# Mutating a minibinder against a bacterial nucleotidyl transferase domain

The surface this binder covers runs along a helix of the target, around the loop that follows it and onto a short strand, with neighbouring loops at its edges. The helix offers long, positively charged side chains, while the strand and loops carry several acidic ones. The target is a bacterial polymerase nucleotidyl transferase domain-containing protein, possibly just one domain of it, and the minibinder has 86 residues.

Target sequence: MMRDRNLIKIKKVIESIFPKCRIILFGSKVRGDADELSDYDILVIVKQNLSIKEKRYYASFIQKKLADIPLDVIVKTEMDIPEHLKRVESVVKEAIKMGVVI

Starting binder: NRTAELRRQVIRAARYRRQYLKYLRRYRRYRRRRRDPDYRNNPDDVDQLEYSREMAIFYLDKFRTLVAYLRTQPLPPDIRRQLDQL

Predicted complex (target, then binder):
Amino acid sequence: MMRDRNLIKIKKVIESIFPKCRIILFGSKVRGDADELSDYDILVIVKQNLSIKEKRYYASFIQKKLADIPLDVIVKTEMDIPEHLKRVESVVKEAIKMGVVI
Amino acid sequence: NRTAELRRQVIRAARYRRQYLKYLRRYRRYRRRRRDPDYRNNPDDVDQLEYSREMAIFYLDKFRTLVAYLRTQPLPPDIRRQLDQL
């Protein structure tokens, strides 16, 4: 059961925009080296195609809606994922390999 | 209780400041990369420059607005000291 009040808020806001998406928490909050001040690193994978400008818009909208939470949101489409998985280093690849679906 | 509320708001202001500084550092990093001859071949870097700038401006505004509000409030001395350190 998810007990983190901030994660509940994050999930609720994102799902109000993208009802059918995958939301992945990654970074320090997953590795176990996070403290109270650490950011929530969030990858949102959406099913619909989005332009690069649209991805930026939605990431910005989510960040501004949740301004009270130390948040860092990345919005990608399912079509974006294969290219990121091929890279030597990618934050998106880390999120998929090591992150937790919330 | 009013004192607990004020303390939470000072903590919130500190969080806005931290977010501002984070995106300001990213903006400066992407701005420096713009000087690389190969920069224009990486549209993600161009996009991140604008995004980091937008987020830095947003969190700075949130910070300044909240600090300005808190300075209008009767603050216990310990809370005032915390606010002044921001």
């Amino acid at each position: 059961m998810m007990r983190d009040r901030n994660l509940i808020k994050i999930k609720k806001v994102i799902e109000s925009i993208f009802p059918k998406c995958r939301i992945i928490l990654f970074g320090s909050k997953v590795r176990g080296d996070a403290d109270e001040l650490s950011d929530y690193d969030i990858l949102v994978i959406v099913k619909q195609n989005l332009s690069i400008k649209e991805k930026r818009y939605y990431a910005s909208f989510i960040q501004k809606k949740l301004a009270d939470i130390p948040l860092d949101v990345i919005v990608k489409t399912e079509m974006d994922i294969p290219e990121h998985l091929k890279r030597v280093e990618s934050v998106v690849k880390e999120a998929i390999k090591m992150g937790v679906v919330i | 209780n009013r004192t607990a509320e004020l303390r939470r708001q000072v903590i919130r202001a500190a969080r806005y400041r931290r977010q501002y500084l984070k995106y300001l550092r990213r903006y400066r990093r992407y701005r420096r990369r713009r000087r690389d001859p190969d920069y224009r071949n990486n549209p993600d870097d161009v996009d991140q420059l604008e995004y980091s700038r937008e987020m830095a401006i947003f969190y700075l505004d949130k910070f300044r607005t909240l600090v300005a509000y808190l300075r209008t409030q009767p603050l216990p001395p310990d809370i005032r000291r915390q606010l002044d350190q921001l």

The binder's first helix faces the target's loops and strand, including Asp39, Asp68 and Asp72. Its second helix lies along the target helix, from Ile52 to Lys64. All structures and effects on binding here are computed, reflecting a model's judgement of the interface rather than any measurement.

Each candidate mutates the binder and is compared with the reference, the best design so far, which is initially the starting binder.

## Phe58→Asp

Is Phe58→Asp worth synthesizing for tighter binding?

Result: No, it is predicted to bind worse. Phe58, in the binder's second helix, rests against the target's Lys64 and Ala67. Aspartate makes no lasting contact, and the binder docks differently. A short carboxylate probably cannot replace the ring's nonpolar surface, even with a lysine nearby.

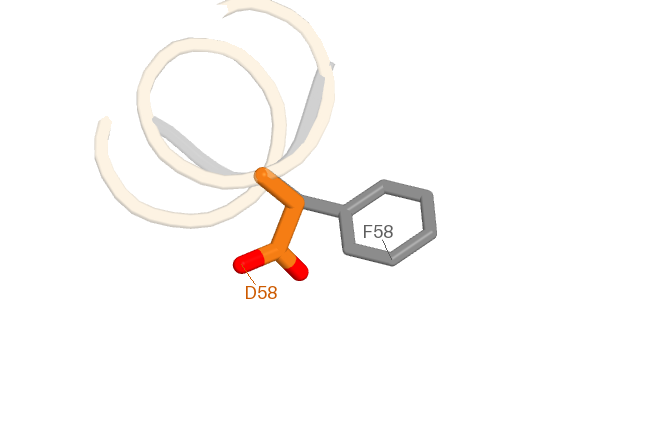
Phe58→Asp, with the old binder laid onto the new pose and the old side chain gray, the new orange and no target residue (blue in close-ups) near enough to draw. These views use one predicted model apiece and draw its polar contacts as dashes; some don't hold up in repeat predictions, and the text doesn't count them.

## Tyr16→Lys/Gln19→Glu/Asp47→Asn

How does Tyr16→Lys/Gln19→Glu/Asp47→Asn look for binding?

Result: Poor; predicted binding deteriorates sharply. In the reference, Tyr16 touches the target's Ala67 and hydrogen-bonds to its Asp68. Gln19 lies against target Pro70 and bonds to the Leu71 backbone, while Asp47 forms a salt bridge with target Arg56. The candidate has no reliable placement, and the blame cannot be divided among its mutations.

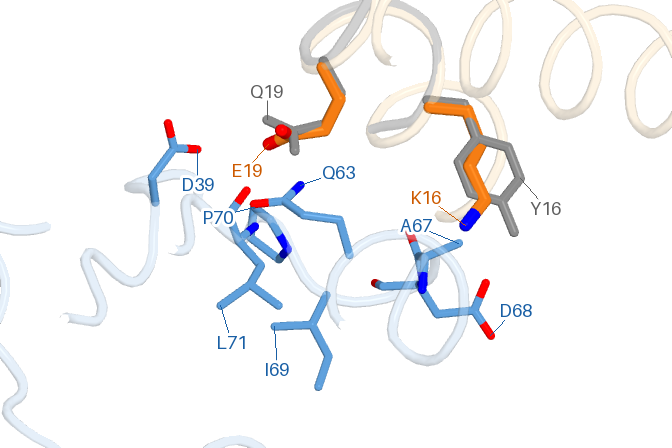
Gln19→Glu and Tyr16→Lys, laid onto the earlier pose, near target residues including Ala67, Asp68, Pro70 and Leu71.

## Glu54→Lys

How does Glu54→Lys change binding?

Result: It severely erodes predicted binding. Glu54, in the second helix, hydrogen-bonds to the target's Ser60 and pairs with its Lys64. With lysine, the model cannot settle on an arrangement of the complex. The likely cause is a positive charge facing an already positive helix.

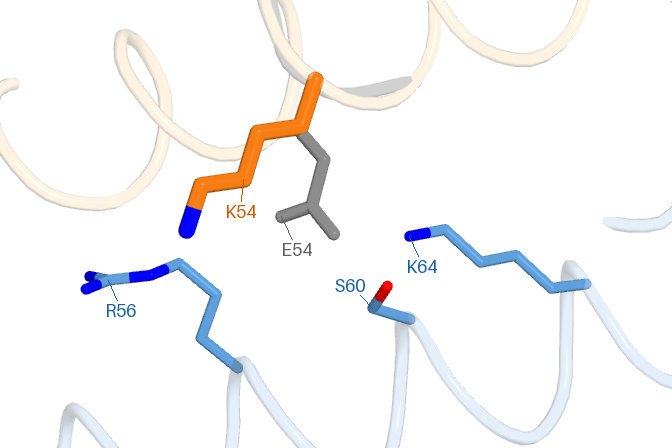
Glu54→Lys, laid onto the earlier pose, with target Arg56, Ser60 and Lys64.

## Asp47→Leu

At best estimate, does Asp47→Leu strengthen, weaken or preserve binding?

Result: It preserves it, by this estimate, so the reference stays. Leucine keeps the second helix in contact with the target's Ile52 and Arg56 but gives up the salt bridge. The binder's Glu50 and Glu54 now pair with Arg56, which may compensate.

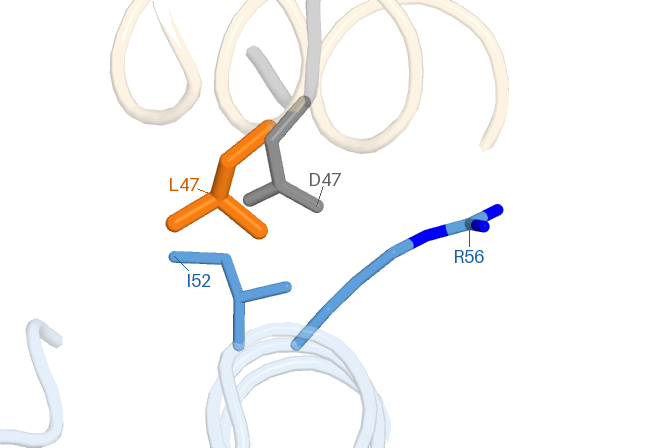
Asp47→Leu beside target Ile52 and Arg56.

## Tyr23→Leu

Is the Tyr23→Leu variant a poorer binder than the reference?

Result: Yes, it is predicted to be poorer. From the first helix, Tyr23 hydrogen-bonds to the target's Gln63 and Asp72, linking its helix and strand. Leucine, shorter and without a hydroxyl, holds on to neither. The binder's Tyr51 picks up Gln63, but its Gln19 leaves target Pro70 and its Glu54 loses the bond to target Ser60.

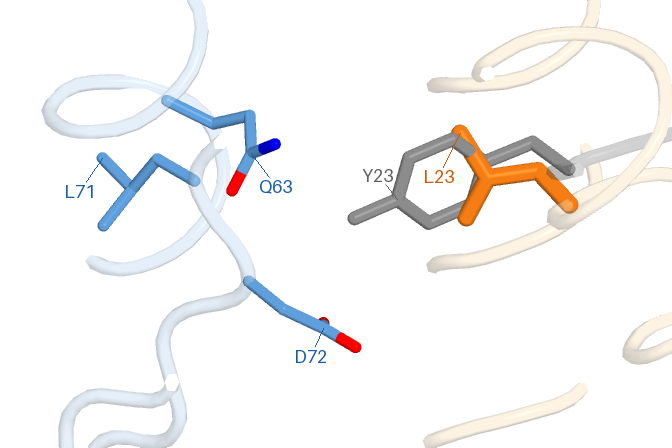
Tyr23→Leu with target Gln63, Leu71 and Asp72.

## Arg26→Gln

Is Arg26→Gln worth making?

Result: Probably not; binding is predicted to fall steeply. Arg26, a turn further along the first helix, forms a salt bridge with the target's Asp72. Glutamine makes no stable contact, presumably lacking both the reach and the charge. The binder's Tyr23 gains a bond to the target's Leu71 backbone, but its Tyr59 loses one to target Gln63.

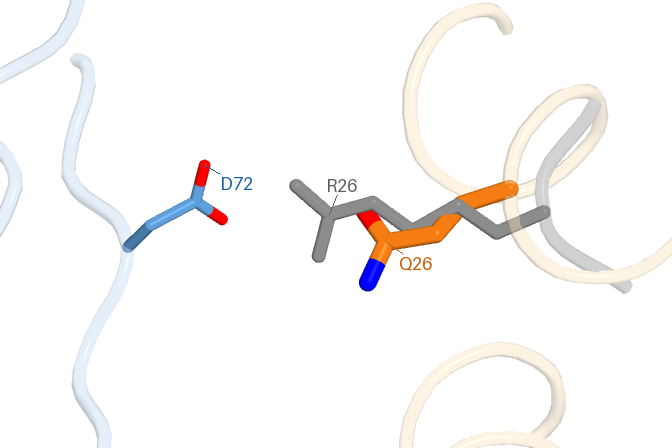
Arg26→Gln and target Asp72.

## Met55→Leu

Would Met55→Leu be worth synthesizing to tighten binding?

Result: Probably not; predicted binding looks unchanged, and methionine stays. Met55, in the second helix, sits against the target's Ser60, Gln63 and Lys64. Leucine loses Ser60, and the binder's Gln19 slips off target Pro70. Keeping nonpolar bulk against Gln63 and Lys64 seems to suffice.

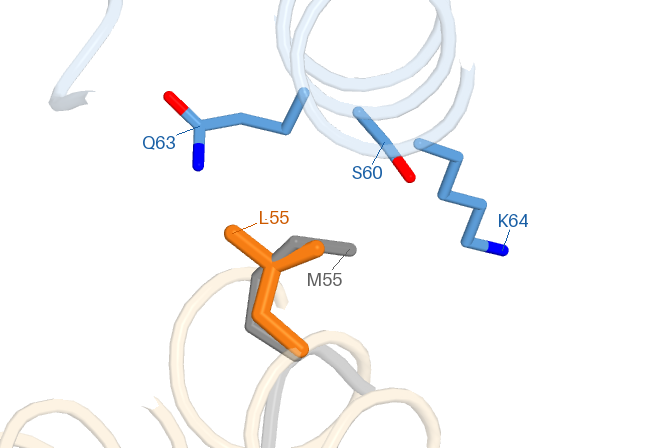
Met55→Leu with target Ser60, Gln63 and Lys64.

## Gln19→Met/Lys22→His/Phe58→Asp

What is the outlook for binding with Gln19→Met/Lys22→His/Phe58→Asp?

Result: Poor; predicted binding declines. The binder shifts to another pose, where none of the new side chains keeps hold of the target. Gone are Gln19's backbone bond, Phe58's packing and Lys22's salt bridges to target Asp39 and Asp72. Phe58→Asp does similar harm alone, so the cost of the other mutations is unclear.

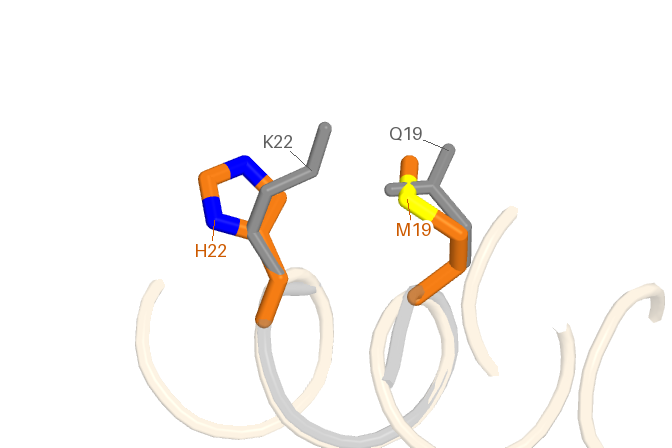
Gln19→Met and Lys22→His, with the old binder laid onto the new pose and no target residue near enough to draw.

## Phe58→Lys

Briefly, what does Phe58→Lys do to binding?

Result: It greatly erodes predicted binding, leaving no dependable pose. The ring that covered the target's Lys64 and Ala67 becomes a flexible, charged chain. Lost packing probably matters, and repulsion from Lys64 may add to it.

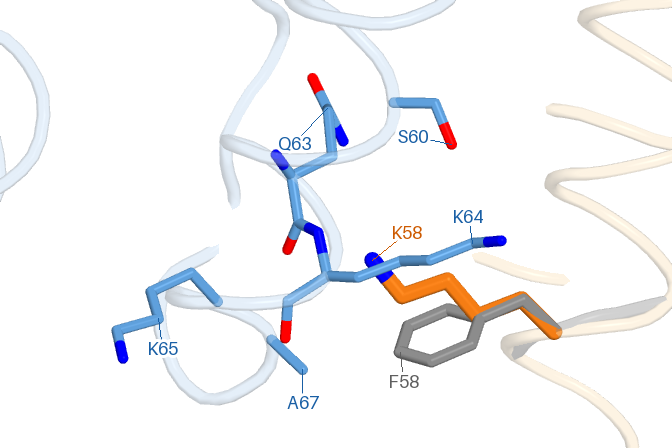
Phe58→Lys, laid onto the earlier pose, near target residues including Lys64, Lys65 and Ala67.

## Phe58→Leu

Is Phe58→Leu expected to strengthen, weaken or preserve binding?

Result: It weakens it greatly, by this estimate. Leucine still touches the target's Lys64 but no longer its Ala67, which the binder's Lys62 contacts instead. Hydrophobicity alone appears insufficient here; the ring's size and flat shape probably count.

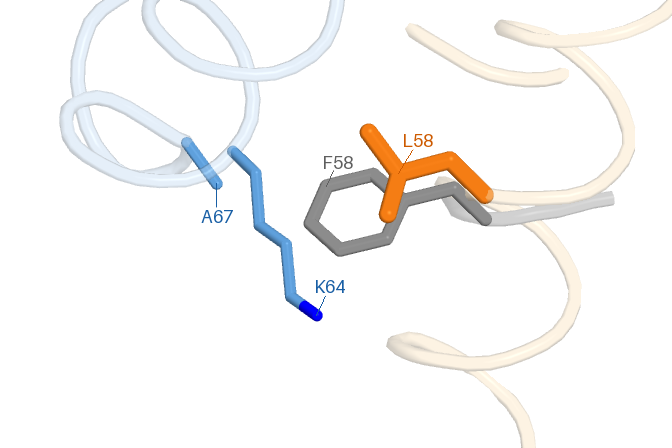
Phe58→Leu with target Lys64 and Ala67.

## Tyr16→His/Gln19→Ile/Tyr59→Leu

Does Tyr16→His/Gln19→Ile/Tyr59→Leu make a poorer binder than the reference?

Result: Yes, far poorer in the prediction, with no convincing placement. All the replaced residues make hydrogen bonds to the target: Tyr16 to Asp68, Gln19 to the Leu71 backbone and, from the second helix, Tyr59 to Gln63. Histidine is shorter than tyrosine, and the isoleucine and leucine side chains cannot hydrogen-bond. Which change matters most is unresolved.

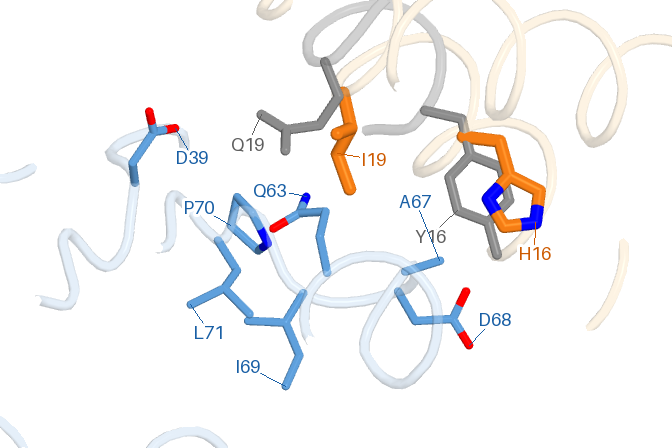
Gln19→Ile and Tyr16→His near target residues including Ala67, Asp68, Pro70 and Leu71.

## Phe58→Gln

Is Phe58→Gln worth a try?

Result: Probably not; a large fall in binding is predicted, and the binder's position becomes uncertain. A neutral polar side chain also fails to replace the packing on target Lys64 and Ala67, which again points to the ring itself. The contacts do not explain why aspartate costs less than glutamine, lysine or leucine.

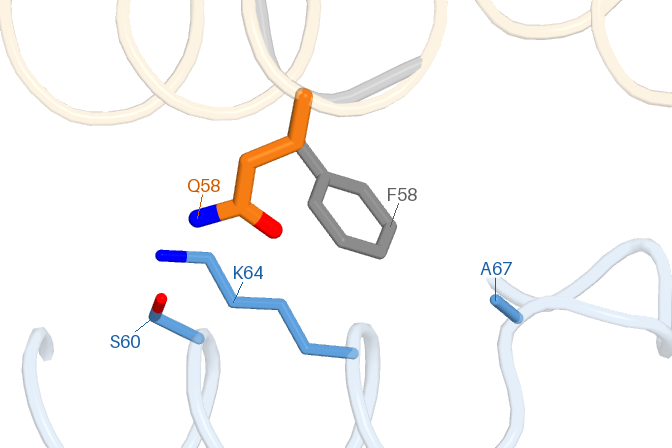
Phe58→Gln, laid onto the earlier pose, with target Ser60, Lys64 and Ala67.

## Tyr16→Ile

If tighter binding is the goal, is Tyr16→Ile worth synthesizing?

Result: No, it is expected to bind worse. Isoleucine only grazes the target's Ala67 and Asp68, and the hydrogen bond to Asp68 disappears. Tyrosine's length probably helps the first helix reach this loop. New contacts from the binder's Lys22 to the target's Leu71 backbone, and from its Lys62 to target Ala67, do not make up the difference.

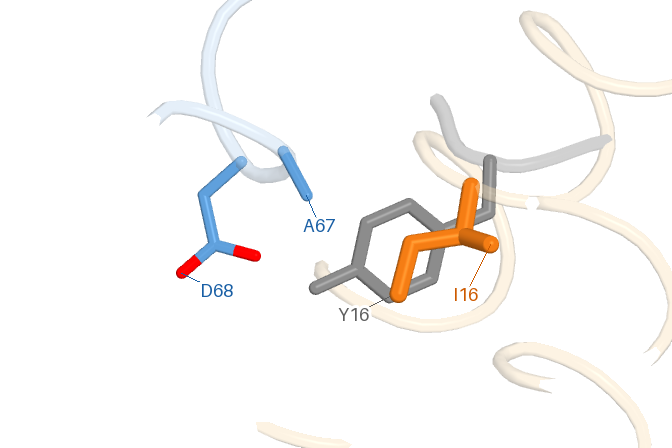
Tyr16→Ile beside target Ala67 and Asp68.

## Tyr51→Phe

How does Tyr51→Phe look for binding?

Result: Promising; predicted binding improves, and this candidate becomes the reference. Phenylalanine, in the second helix, covers the same target residues as tyrosine: Arg56, Ala59 and Ser60. The hydroxyl had no steady hydrogen bond to the target, so removing it may avoid burying an unsatisfied polar group. The binder's Tyr23 also gains a bond to the target's Leu71 backbone, though that bond appeared with Arg26→Gln too and is no guarantee of improvement.

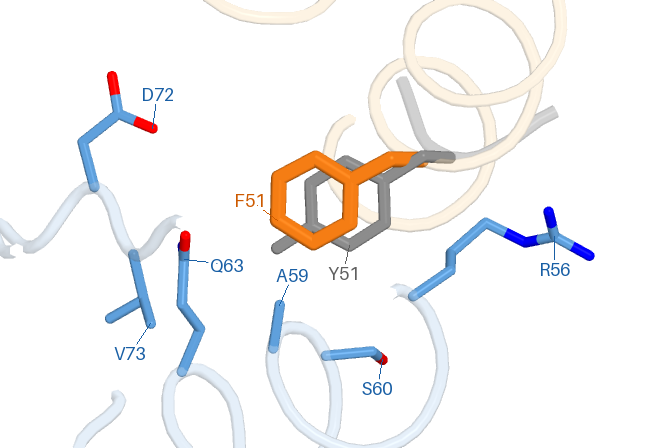
Tyr51→Phe with target residues including Arg56, Ala59, Ser60 and Gln63.

## Gln19→Leu/Tyr23→Asn/Asp44→Tyr

In short, how does Gln19→Leu/Tyr23→Asn/Asp44→Tyr change binding?

Result: It erodes predicted binding heavily. Leu19 still meets the target's Pro70 but cannot bond to the Leu71 backbone, and Asn23 loses all of tyrosine's hydrogen bonds. In the second helix, Asp44's salt bridges to target Lys76 and Arg87 give way to Tyr44 lying against His84 and Arg87. The combined loss of polar contacts is a plausible cause.

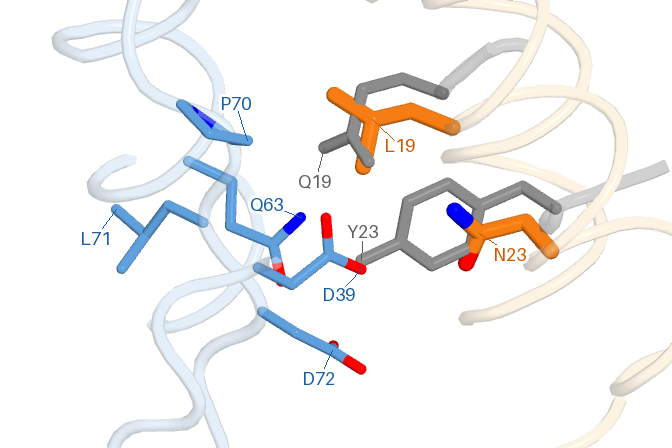
Gln19→Leu and Tyr23→Asn with target Asp39, Gln63, Pro70, Leu71 and Asp72.

## Tyr23→Ser/Glu50→Asp/Tyr59→Asn

By the best estimate, does Tyr23→Ser/Glu50→Asp/Tyr59→Asn strengthen, weaken or preserve binding?

Result: It weakens it greatly, by this estimate, and no trustworthy pose emerges. In the reference, both tyrosines bond to the target's Gln63, and Glu50 leans on its Arg56. The replacements are all polar but shorter, which suggests that reach matters, although none is tested alone.

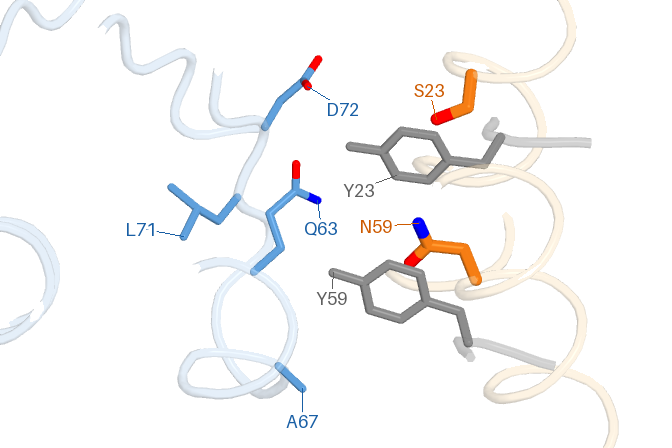
Tyr23→Ser and Tyr59→Asn with target Gln63, Ala67, Leu71 and Asp72.

## Arg29→Phe/Asp44→Glu/Asp47→Gln

Is the Arg29→Phe/Asp44→Glu/Asp47→Gln variant a poorer binder than the reference?

Result: No, it is predicted to bind better and becomes the reference, with all its mutations carried forward. Gln47 keeps contact with the target's Ile52 and Arg56, adds Lys53, and trades the Arg56 salt bridge for a hydrogen bond. The binder's Glu54 now pairs with Arg56. Glu44 retains the bridge to target Arg87 but not Lys76. Position 29, in the first helix, has no stable target contact before or after. Glutamine's wider coverage may help, but no single mutation can take the credit.

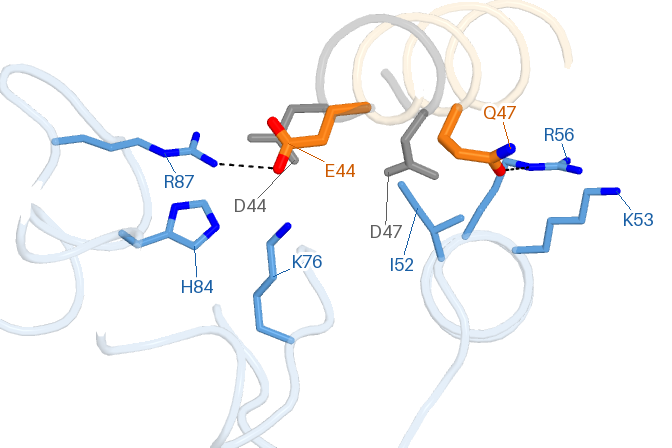
Asp47→Gln and Asp44→Glu with target residues including Ile52, Lys53, Arg56 and Arg87.

## Ile11→Arg

Would Ile11→Arg be worth it?

Result: Probably not; predicted binding drops sharply, and the binder adopts a different pose. Neither side chain at this first-helix position has a lasting contact with the target, so contacts do not explain the loss. Isoleucine may support the binder's own fold.

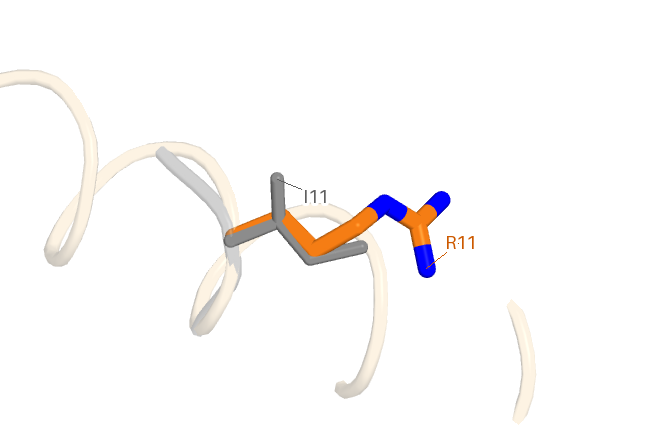
Ile11→Arg, with the old binder laid onto the new pose and no target residue near enough to draw.

## Met55→Leu

In the current reference, is Met55→Leu worth synthesizing for tighter binding?

Result: Probably not; predicted binding again looks unchanged, so methionine stays. Leucine keeps the target's Gln63 and Lys64 and loses Ser60, as before. This time the binder's Arg18 also loses its hydrogen bond to the target's Leu37 backbone, at no evident overall cost.

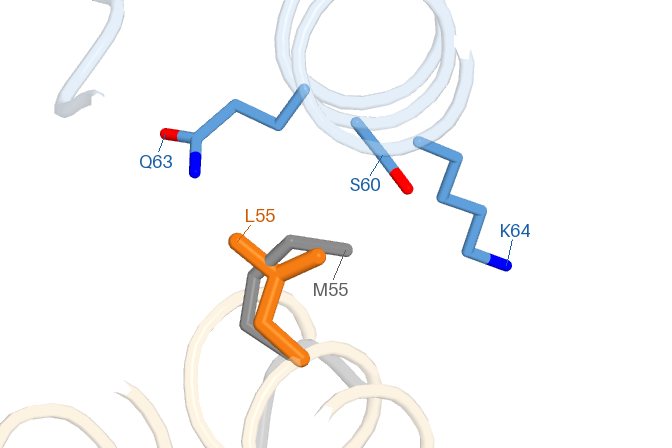
Met55→Leu beside target Ser60, Gln63 and Lys64.

## What this target wants from a binder

The best design carries Arg29→Phe/Asp44→Glu/Asp47→Gln/Tyr51→Phe. It is predicted to bind far better than the starting binder, with a confidently modelled interface.

Final binder: NRTAELRRQVIRAARYRRQYLKYLRRYRFYRRRRRDPDYRNNPEDVQQLEFSREMAIFYLDKFRTLVAYLRTQPLPPDIRRQLDQL

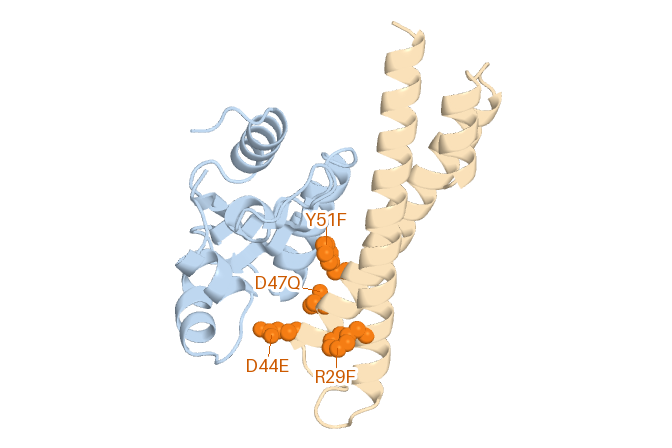
The whole final complex, with the target pale blue, the binder pale orange and the side chains that differ from the start as orange spheres.

Against the target's strand and loops, the predictions favor long side chains that carry positive charge or donate hydrogen bonds. The binder's Arg26 pairs with target Asp72, and its Tyr23 links target Gln63, Asp72 and the Leu71 backbone. At binder position 16, tyrosine is preferred to isoleucine beside target Ala67. The binder's Gln19, Lys22 and Tyr59 also make polar contacts, but they are changed only in combinations, so their individual value is less certain.

Along the target's basic helix, the predictions favor aromatic packing with a negative charge alongside. The binder's Phe51 covers target Arg56, Ala59 and Ser60, its Phe58 covers target Lys64 and Ala67, and its Glu54 pairs with target Arg56 and Lys64. Binder position 55 accepts methionine or leucine. Position 47 needs no charge: leucine is tolerated, and glutamine appears in the best design, along with Glu44 facing target Arg87.

The predictions argue against giving up the binder's ring at 58, reversing the charge at 54, replacing Arg26 with glutamine or shortening the tyrosines at 16 and 23. They also disfavor arginine in place of Ile11, so a position away from the target is not necessarily free to change.